The target is the molecular chaperone DnaJ from Thermodesulfobacteriota, possibly a single domain of it.

Target sequence: MDRAFFRSLDPELRRLYGVLRDHPEGLREYDLLERLRGDGPLRGLTELELFRVHFLLFHHLYRLRRALERAGRGSLEIHVLRIRLLPLQAAAPNLAGLPAAPDPLETYYLDLTHLARTGEEDVREMLRWFWKRFRVYHRREGALAVLGLGPQAGPAEVRRRFRALAREHHPDAGGDPERFREITRAMEVLRALGEG

Starting minibinder: MTIEELAKKYLDDDDDDDDDEEEFDPSNPFSRAFSDKDFSENEIERNTFLLGAIFAYLVGKVNSEDDEEAEEEFEELIEFAEEFWKKSR

Folding the sequences together gives this model.
């Protein structure tokens, strides 16, 4: 333990660093929040309150990452499913090599004006927009999977695959009517998205 | 609470809507955070989608009562959002 570095951190970063050192495998954001709050579950917070707690945690995570990197002591993996300290060797093989663009999430979370500007209506509208977009993209992936295609399939491959499957499973060829309807429904979804 | 139950809290019953991908609000503070001149419109949308996924994940975890099946669904949500985000690169 480098006691000079540890003492150089403000109290919030020091506590965060200590928790992460005790869990070298990493923690999920939810588990980290529960350890840091200490006053019961996050359940019962409004969406805005939960957003503020989330934002402040990520703000401190990105500040800690910068502190680790500036001190040459390592870095930090920041991901909702895995937050963990990274050793110096793995921390930034490209620190001297100059990365291309700034991390857009780091830029967002380091700027506290975003926290100050975000109200209850903004949070609700962001979630609505997200779920609307997620439904569109999830329907696409499901339809492609029915055709036996991965997410990178282009429109020509989609059309070719549909024709082959429709011919194979057509009722006139003794095909299963439920399978044929499934294939047809998937193609309708993809056509509506401009992908067939 | 499942992904579908959580999504229903925010969506209208409008399954007969066409693709409305052009309804992105550029004045939204989340999209404005990425609206400096270094990001294209596609990058702004994808960054905003990832930000939404990150927060929707936390909302889902808080409301799921340690349901293991729901937990797996929300992990898949994050993986999906990351794959979508990587396509902007």
């Amino acid at each position: 333990m480098d006691r000079a570095f540890f003492r150089s951190l403000d109290p919030e970063l020091r506590r965060l660093y200590g928790v992460l050192r005790d869990h070298p495998e990493g923690l999920r954001e939810y588990d980290l929040l529960e350890r840091l709050r200490g006053d019961g579950p996050l359940r019962g917070l409004t969406e805005l309150e939960l957003f503020r707690v989330h934002f402040l945690l990520f703000h401190h995570l990105y500040r800690l990452r910068r502190a680790l990197e500036r001190a040459g002591r390592g870095s930090l993996e920041i991901h909702v499913l895995r937050i963990r300290l990274l050793p110096l060797q793995a921390a930034a093989p490209n620190l001297a090599g100059l990365p291309a663009a700034p991390d857009p999430l780091e830029t967002y979370y380091l700027d506290l004006t975003h926290l100050a500007r975000t109200g209850e209506e903004d949070v609700r509208e962001m979630l609505r927009w997200f779920w609307k977009r997620f439904r569109v993209y999830h329907r696409r992936e499901g339809a492609l999977a029915v055709l036996g295609l991965g997410p990178q399939a282009g429109p020509a491959e989609v059309r070719r695959r549909f024709r082959a499957l429709a011919r194979e499973h057509h009722p006139d060829a003794g095909g299963d009517p439920e399978r044929f309807r499934e294939i047809t429904r998937a193609m309708e979804v993809l056509r509506a998205l401009g992908e067939g | 609470m499942t992904i579908e139950e959580l999504a229903k809290k925010y969506l209208d019953d409008d399954d007969d809507d066409d693709d409305d991908e052009e309804e992105f609000d550029p004045s939204n503070p989340f999209s404005r955070a990425f609206s400096d001149k270094d990001f294209s419109e596609n990058e702004i949308e994808r960054n905003t989608f990832l930000l939404g996924a990150i927060f929707a994940y936390l909302v889902g975890k808080v409301n799921s009562e340690d349901d293991e099946e729901a937990e797996e669904e929300f992990e898949e949500l994050i993986e999906f959002a990351e794959e979508f985000w990587k396509k902007s690169r």

All structures and binding effects described here, however plausible, were computed rather than measured.

## Round 1: Positions 10 and 58

Mutating Y to F at position 10 and L to M at position 58 was a wash for predicted binding, so the starting design remained the template, the design on which new mutations were made. In helix 1, F10 lacked the hydroxyl to hydrogen bond with target E47 but still lay against L127, R128 and W131, suggesting that the ring mattered more. In helix 3, M58 kept target E29 and L50 while releasing L33 and H54.

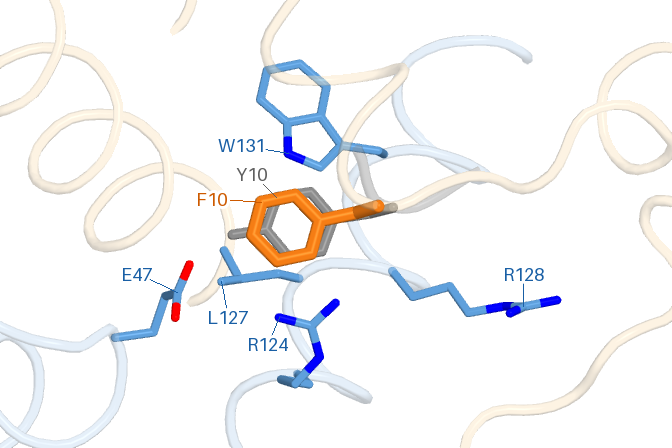
Y to F at position 10, with the old side chain gray, the new one orange, and target E47, R124, L127, R128 and W131 blue. These views use one predicted model apiece and draw its polar contacts as dashes; the text counts only contacts that most of the models share.

## Round 2: Positions 14, 19, 34 and 61

With D to N at positions 14 and 19, F to Y at position 34 and K to N at position 61, predicted recognition was far poorer than the template's. The binder adopted a different pose. Position 34 left target P104 and Y108, while position 61 left Y30 and only grazed W129. Loop positions 14 and 19 had no stable contacts before or after. No single mutation could be blamed, and all were dropped.

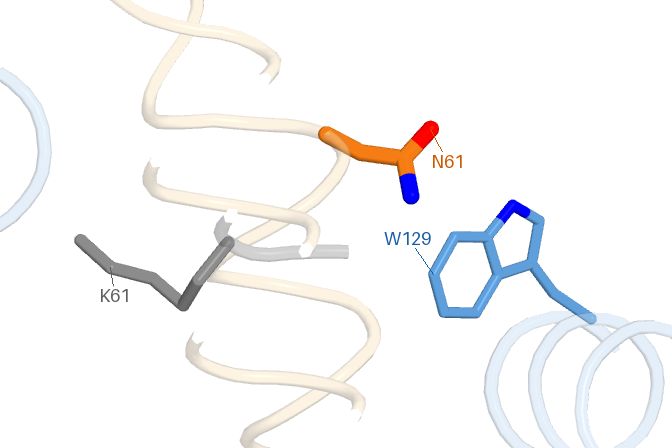
K to N at position 61 near target W129, with the old binder overlaid on the new pose.

## Round 3: Positions 45, 61, 75 and 84

The set of E to F at position 45, K to Y at position 61, E to M at position 75 and F to I at position 84 was predicted to match the template, which stayed. F45, in helix 3, traded a salt bridge with target R133 for packing against R133 and Y137. M75, in helix 4, gave up a salt bridge to target R28, while Y61 and I84 still met target Y30 and Y137, respectively. Added packing may have offset the lost charge pairs.

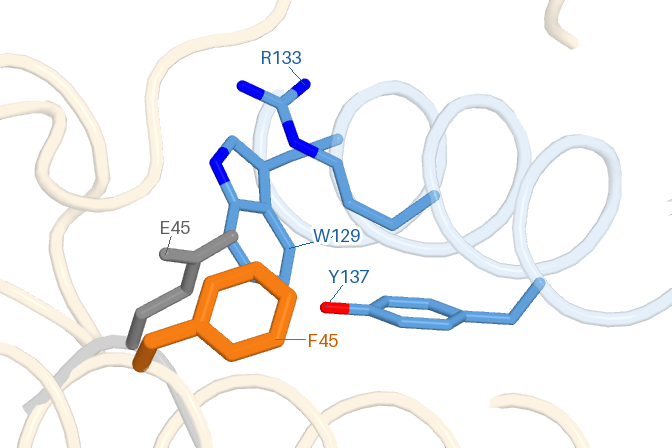
E to F at position 45, beside target W129, R133 and Y137.

## Round 4: Positions 32, 45, 47 and 49

Changing R to K at position 32, E to R at position 45, N to Q at position 47 and F to I at position 49 brought a predicted loss, and the set was discarded. In helix 3, F49 had nestled among target W129, F130, R133, F134 and Y137; the smaller isoleucine reached only W129. The charge reversal at position 45 also removed the salt bridge to target R133. Since round 3 tolerated losing that bridge, the missing ring seemed the likelier cause.

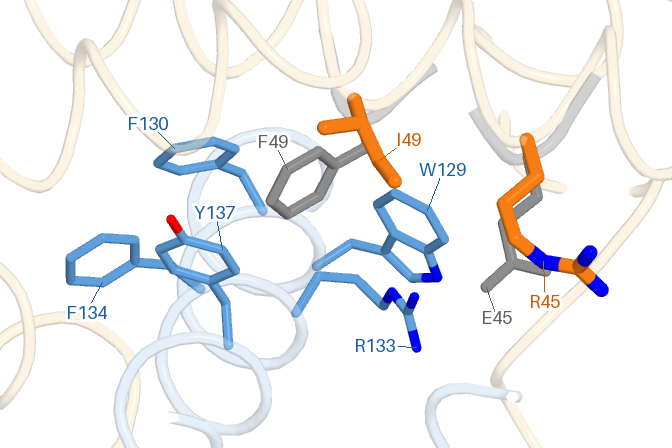
F to I at position 49 and E to R at position 45, with target W129, F130, R133, F134 and Y137.

## Round 5: Positions 34 and 71

In the variant with F to Y at position 34 and E to K at position 71, modelled recognition was intact, and the template stood. Y34, in helix 2, lost target Y108 but hydrogen bonded to the backbone of P104. K71, in helix 4, could no longer pair with target R28. Tyrosine at position 34 was therefore unlikely to explain round 2 by itself.

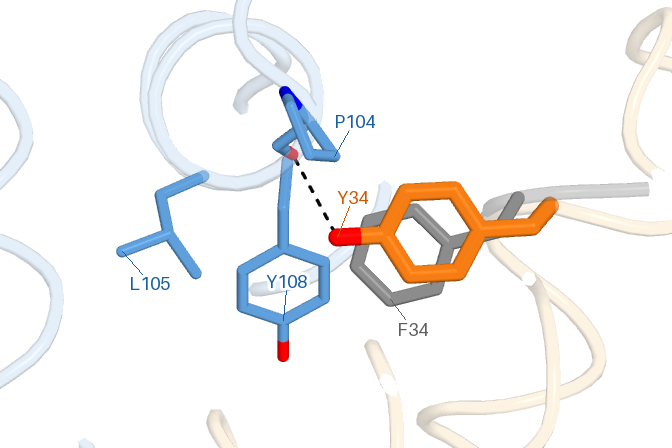
F to Y at position 34, near target P104, L105 and Y108.

## Round 6: Positions 21 and 80

Together, E to D at position 21 and F to Q at position 80 roughly equalled the template in the predictions and were not kept. Loop position 21 had no lasting partner in either form. In helix 4, Q80 lost target E141 but still rested on F134 and Y137, so a ring appeared optional there.

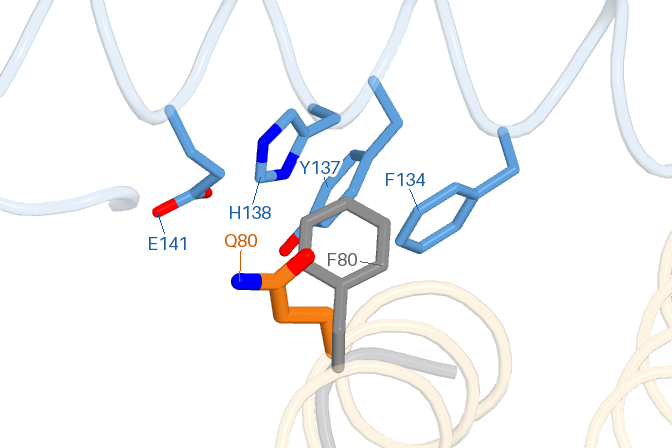
F to Q at position 80, with target F134, Y137, H138 and E141.

## Round 7: Positions 6, 10, 39 and 58

The computed outcome for L to F at position 6, Y to F at position 10, F to V at position 39 and L to I at position 58 was a draw, leaving the template unchanged. F6 and F10 both stayed on target W131, although the shorter loop residue V39 no longer reached target P104. I58 exchanged target H54 for Y30. These sites seemed to accept some reshaping of their hydrophobic side chains.

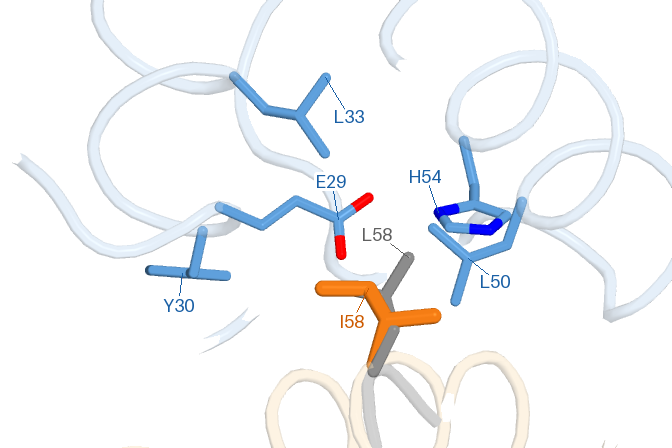
L to I at position 58, among target E29, Y30, L33, L50 and H54.

## Round 8: Positions 19, 30, 59 and 87

With D to L at position 19, F to I at position 30, V to L at position 59 and K to L at position 87, predicted recognition was better, and this variant became the template. In the acidic loop, L19 settled against target K132, R133, V136 and Y137, where aspartate had found no hold, and nearby binder D17 gained a salt bridge to target R135.

In helix 2, I30 kept target M126 and swapped F51 and Y108 for T118. L59, in helix 3, reached target L50 and L127, while L87 removed a positive charge near target R140. Anchoring the loop, filling space and easing repulsion could each have helped, but none was tested alone.

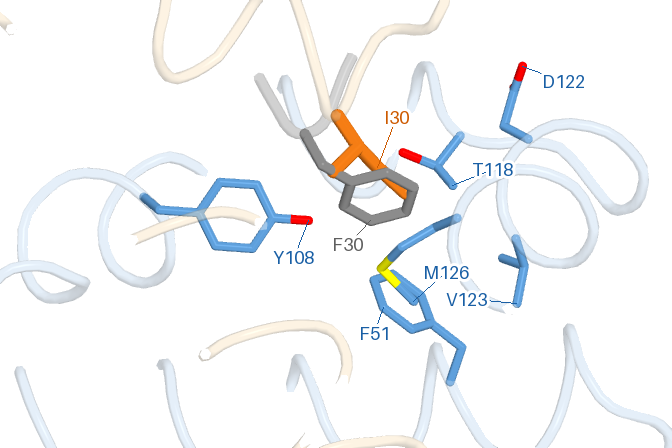
F to I at position 30, with target F51, Y108, T118 and M126.

## Round 9: Positions 19, 29, 57 and 77

The combination of L to Y at position 19, P to Y at position 29, Y to W at position 57 and L to D at position 77 was predicted to underperform the template and was set aside. Y19 left the patch that leucine had occupied. D77, in helix 4, lost target F130 and W131 and put a negative charge near E141, probably a poor fit for that aromatic surface. A new hydrogen bond from Y29 to target H114 did not rescue the set.

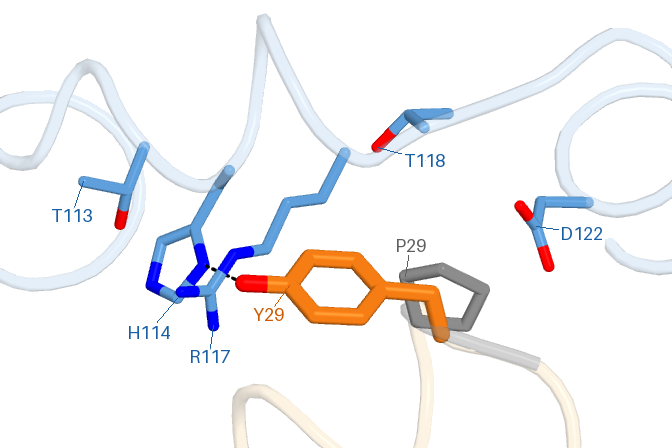
P to Y at position 29, near target H114, R117 and D122.

## Round 10: Positions 48 and 59

Mutating T to I at position 48 and L to Y at position 59 made little predicted difference, so the template was retained. Both sit in helix 3. I48 stayed against target W129, and Y59 kept target L50 while trading L127 for E47. Similar packing may explain the similar result.

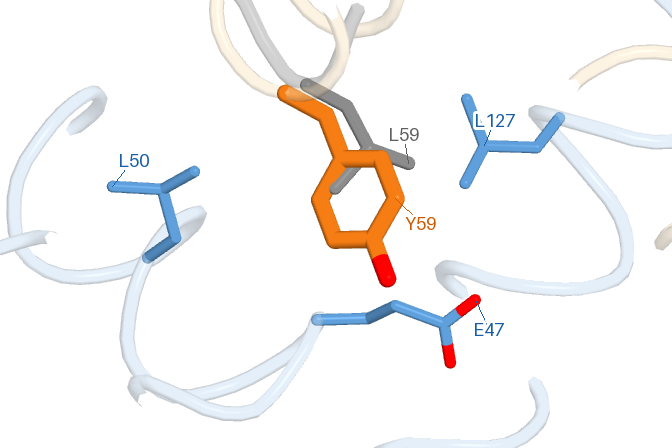
L to Y at position 59, beside target E47, L50 and L127.

## Round 11: Positions 22, 24, 33 and 48

In the variant carrying E to V at position 22, F to M at position 24, A to E at position 33 and T to D at position 48, computed recognition was poorer, and nothing was kept. Loop position 22 lost its salt bridges to target R128 and K132, and position 24 left E125, M126 and W129; they moved to target A192 and R191 instead. E33 lost alanine's contacts with target Y108 and H114. Both the displaced loop and the new charges at packing sites were plausible causes.

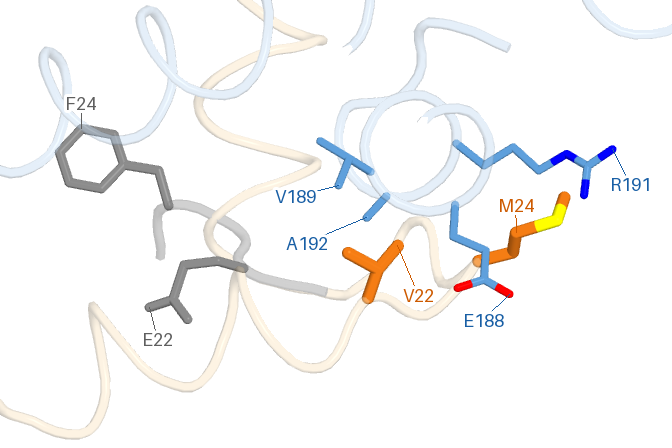
E to V at position 22 and F to M at position 24 near target R191 and A192, with the old binder overlaid on the new pose.

## Round 12: Positions 55 and 82

The pair F to L at position 55 and E to D at position 82 was predicted to tie with the template and did not replace it. In helix 3, L55 held target F51 and M126 but lost L50, H54, V123 and L127. D82 preserved the hydrogen bond to target H79. The contacts did not explain why shedding so much packing cost so little.

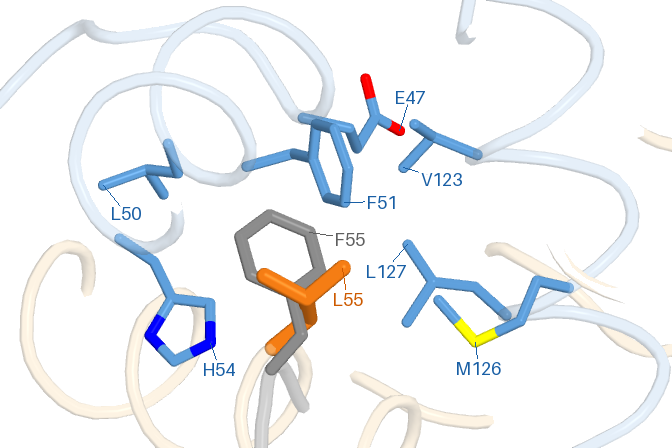
F to L at position 55, among target L50, F51, H54, V123, M126 and L127.

## Round 13: Positions 22 and 47

For E to I at position 22 and N to E at position 47, the modelled result was a wash, and the template carried on. I22 gave up the salt bridges to target R128 and K132 but still leaned on K132, while binder E47 rested against target P104. The charge at position 22 thus looked dispensable in this setting.

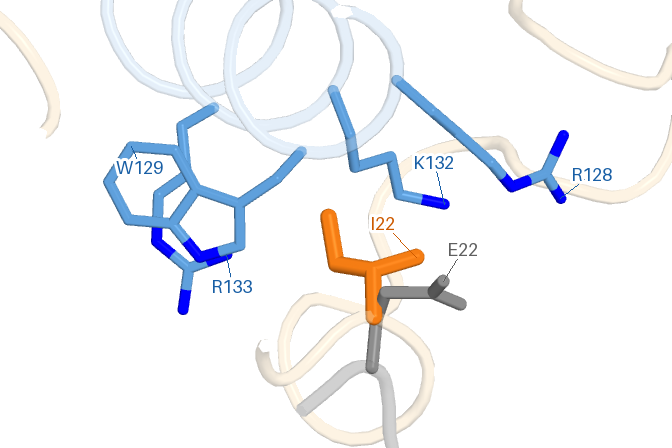
E to I at position 22, with target R128, W129, K132 and R133.

## Round 14: Positions 61 and 89

With K to I at position 61 and R to S at position 89, predicted recognition improved, and both mutations entered the template. In helix 3, I61 lay against target Y30 just as lysine had, and the terminal position 89 had no stable contact either way. Isoleucine may suit an aromatic neighbor, or removing positive charge may suit this arginine-rich target, but the contacts gave no clear answer.

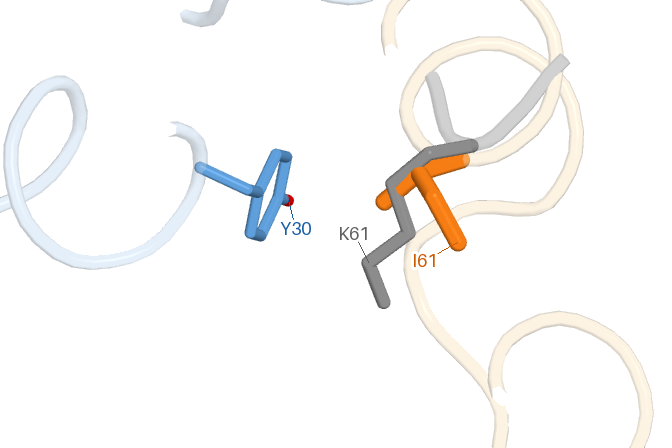
K to I at position 61, beside target Y30.

## Round 15: Positions 9 and 65

The set of K to A at position 9 and E to G at position 65 fell short of the template in predicted binding and was dropped. Position 9, in helix 1, had no steady partner, whereas loop residue E65 had formed a salt bridge with target R43. Glycine erased that contact. The bridge had also vanished in round 6 without evident cost, so lost packing or a floppier loop may have contributed.

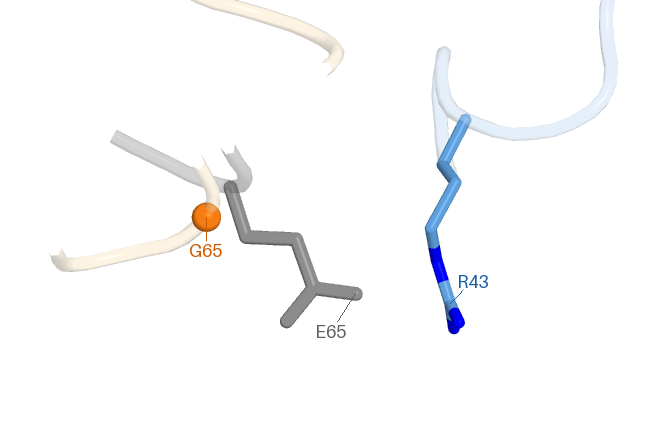
E to G at position 65, near target R43.

## Round 16: Positions 22, 30, 34 and 59

Changing E to K at position 22, I to T at position 30, F to E at position 34 and L to M at position 59 gave a computed loss, so the template stayed. K22 no longer engaged target K132, now a like charge. In helix 2, T30 left target T118 and M126, and E34 left target L105 and Y108. Making this helix face polar probably loosened it, though the mutations were not separated.

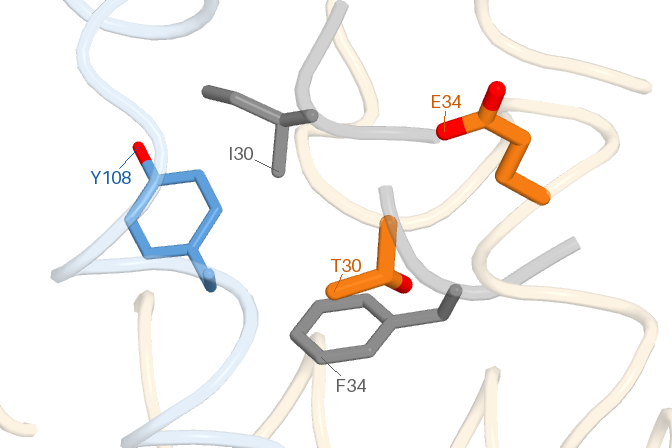
I to T at position 30 and F to E at position 34 near target Y108, with the old binder overlaid on the new pose.

## Round 17: Positions 29 and 77

In the variant with P to D at position 29 and L to V at position 77, recognition was predicted to weaken, and neither was adopted. P29, in helix 2, had rested against target R117 and D122; aspartate instead set a negative charge beside D122. V77 retained target F130, W131 and F134. Repulsion was the more visible explanation, although the shorter valine may also have fitted less snugly.

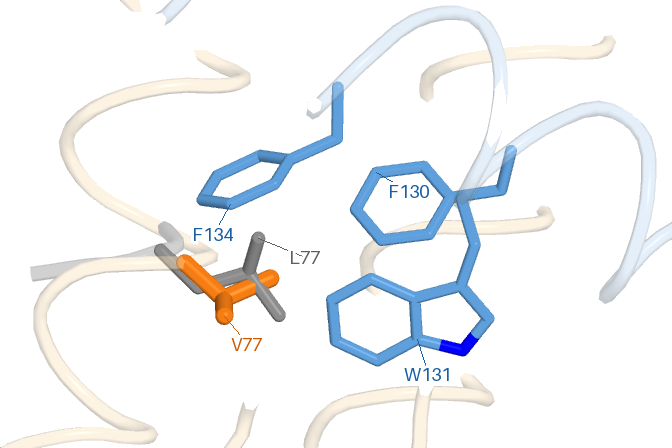
L to V at position 77, with target F130, W131 and F134.

## Round 18: Positions 19, 34, 77 and 84

Together, L to F at position 19, F to M at position 34, L to Y at position 77 and F to Y at position 84 trailed the template in the predictions and were rejected. F19 abandoned the patch around target V136 for A192, and Y77 lost target F130 and W131. M34 kept its partners, and Y84 added a hydrogen bond to target R133. Rings may have been too bulky for the two leucine sites.

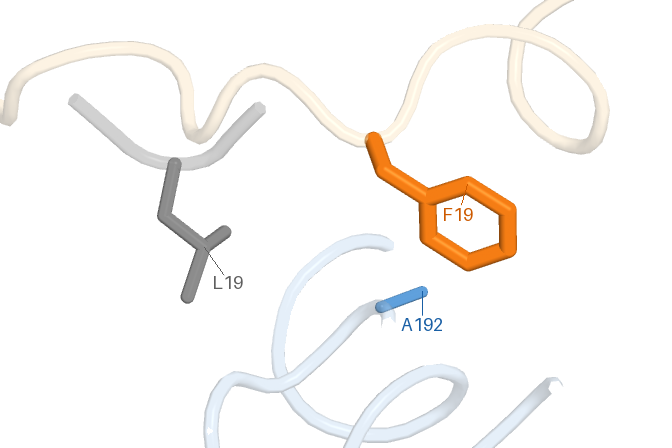
L to F at position 19 near target A192, with the old binder overlaid on the new pose.

## The resulting design

The best design came from round 14 and was predicted to bind better than the start. It carried D to L at position 19, F to I at position 30, V to L at position 59, K to I at position 61, K to L at position 87 and R to S at position 89.

Final sequence: MTIEELAKKYLDDDDDDDLDEEEFDPSNPISRAFSDKDFSENEIERNTFLLGAIFAYLLGIVNSEDDEEAEEEFEELIEFAEEFWKLSS

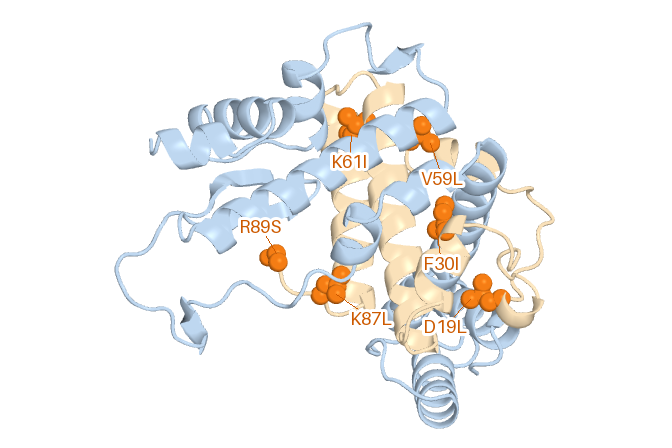
The final complex, with the target pale blue, the binder pale orange and side chains that differ from the start as orange spheres.

## What this target wants

The predictions favored broad hydrophobic coverage. Binder Y10, F49 and L77 covered the target's aromatic stretch from W129 to Y137, with a ring apparently preferred at position 49 and leucine at 77. Binder F55, L58, L59, I61 and V62 covered the surface around target Y30 and L50, where several hydrophobic swaps were tolerated. Helix 2 fared best with nonpolar P29, I30, A33 and F34. In the loops, the favored arrangement put L19 near target V136, F24 on target W129, and acidic residues opposite target R43, K132 and R135, although several individual salt bridges seemed expendable.

The predictions argued against acidic residues at binder positions 29, 33, 34 and 77, rings at 19 and 77, a smaller side chain at 49 and glycine at 65. Because every round combined mutations, each of these preferences remains an inference.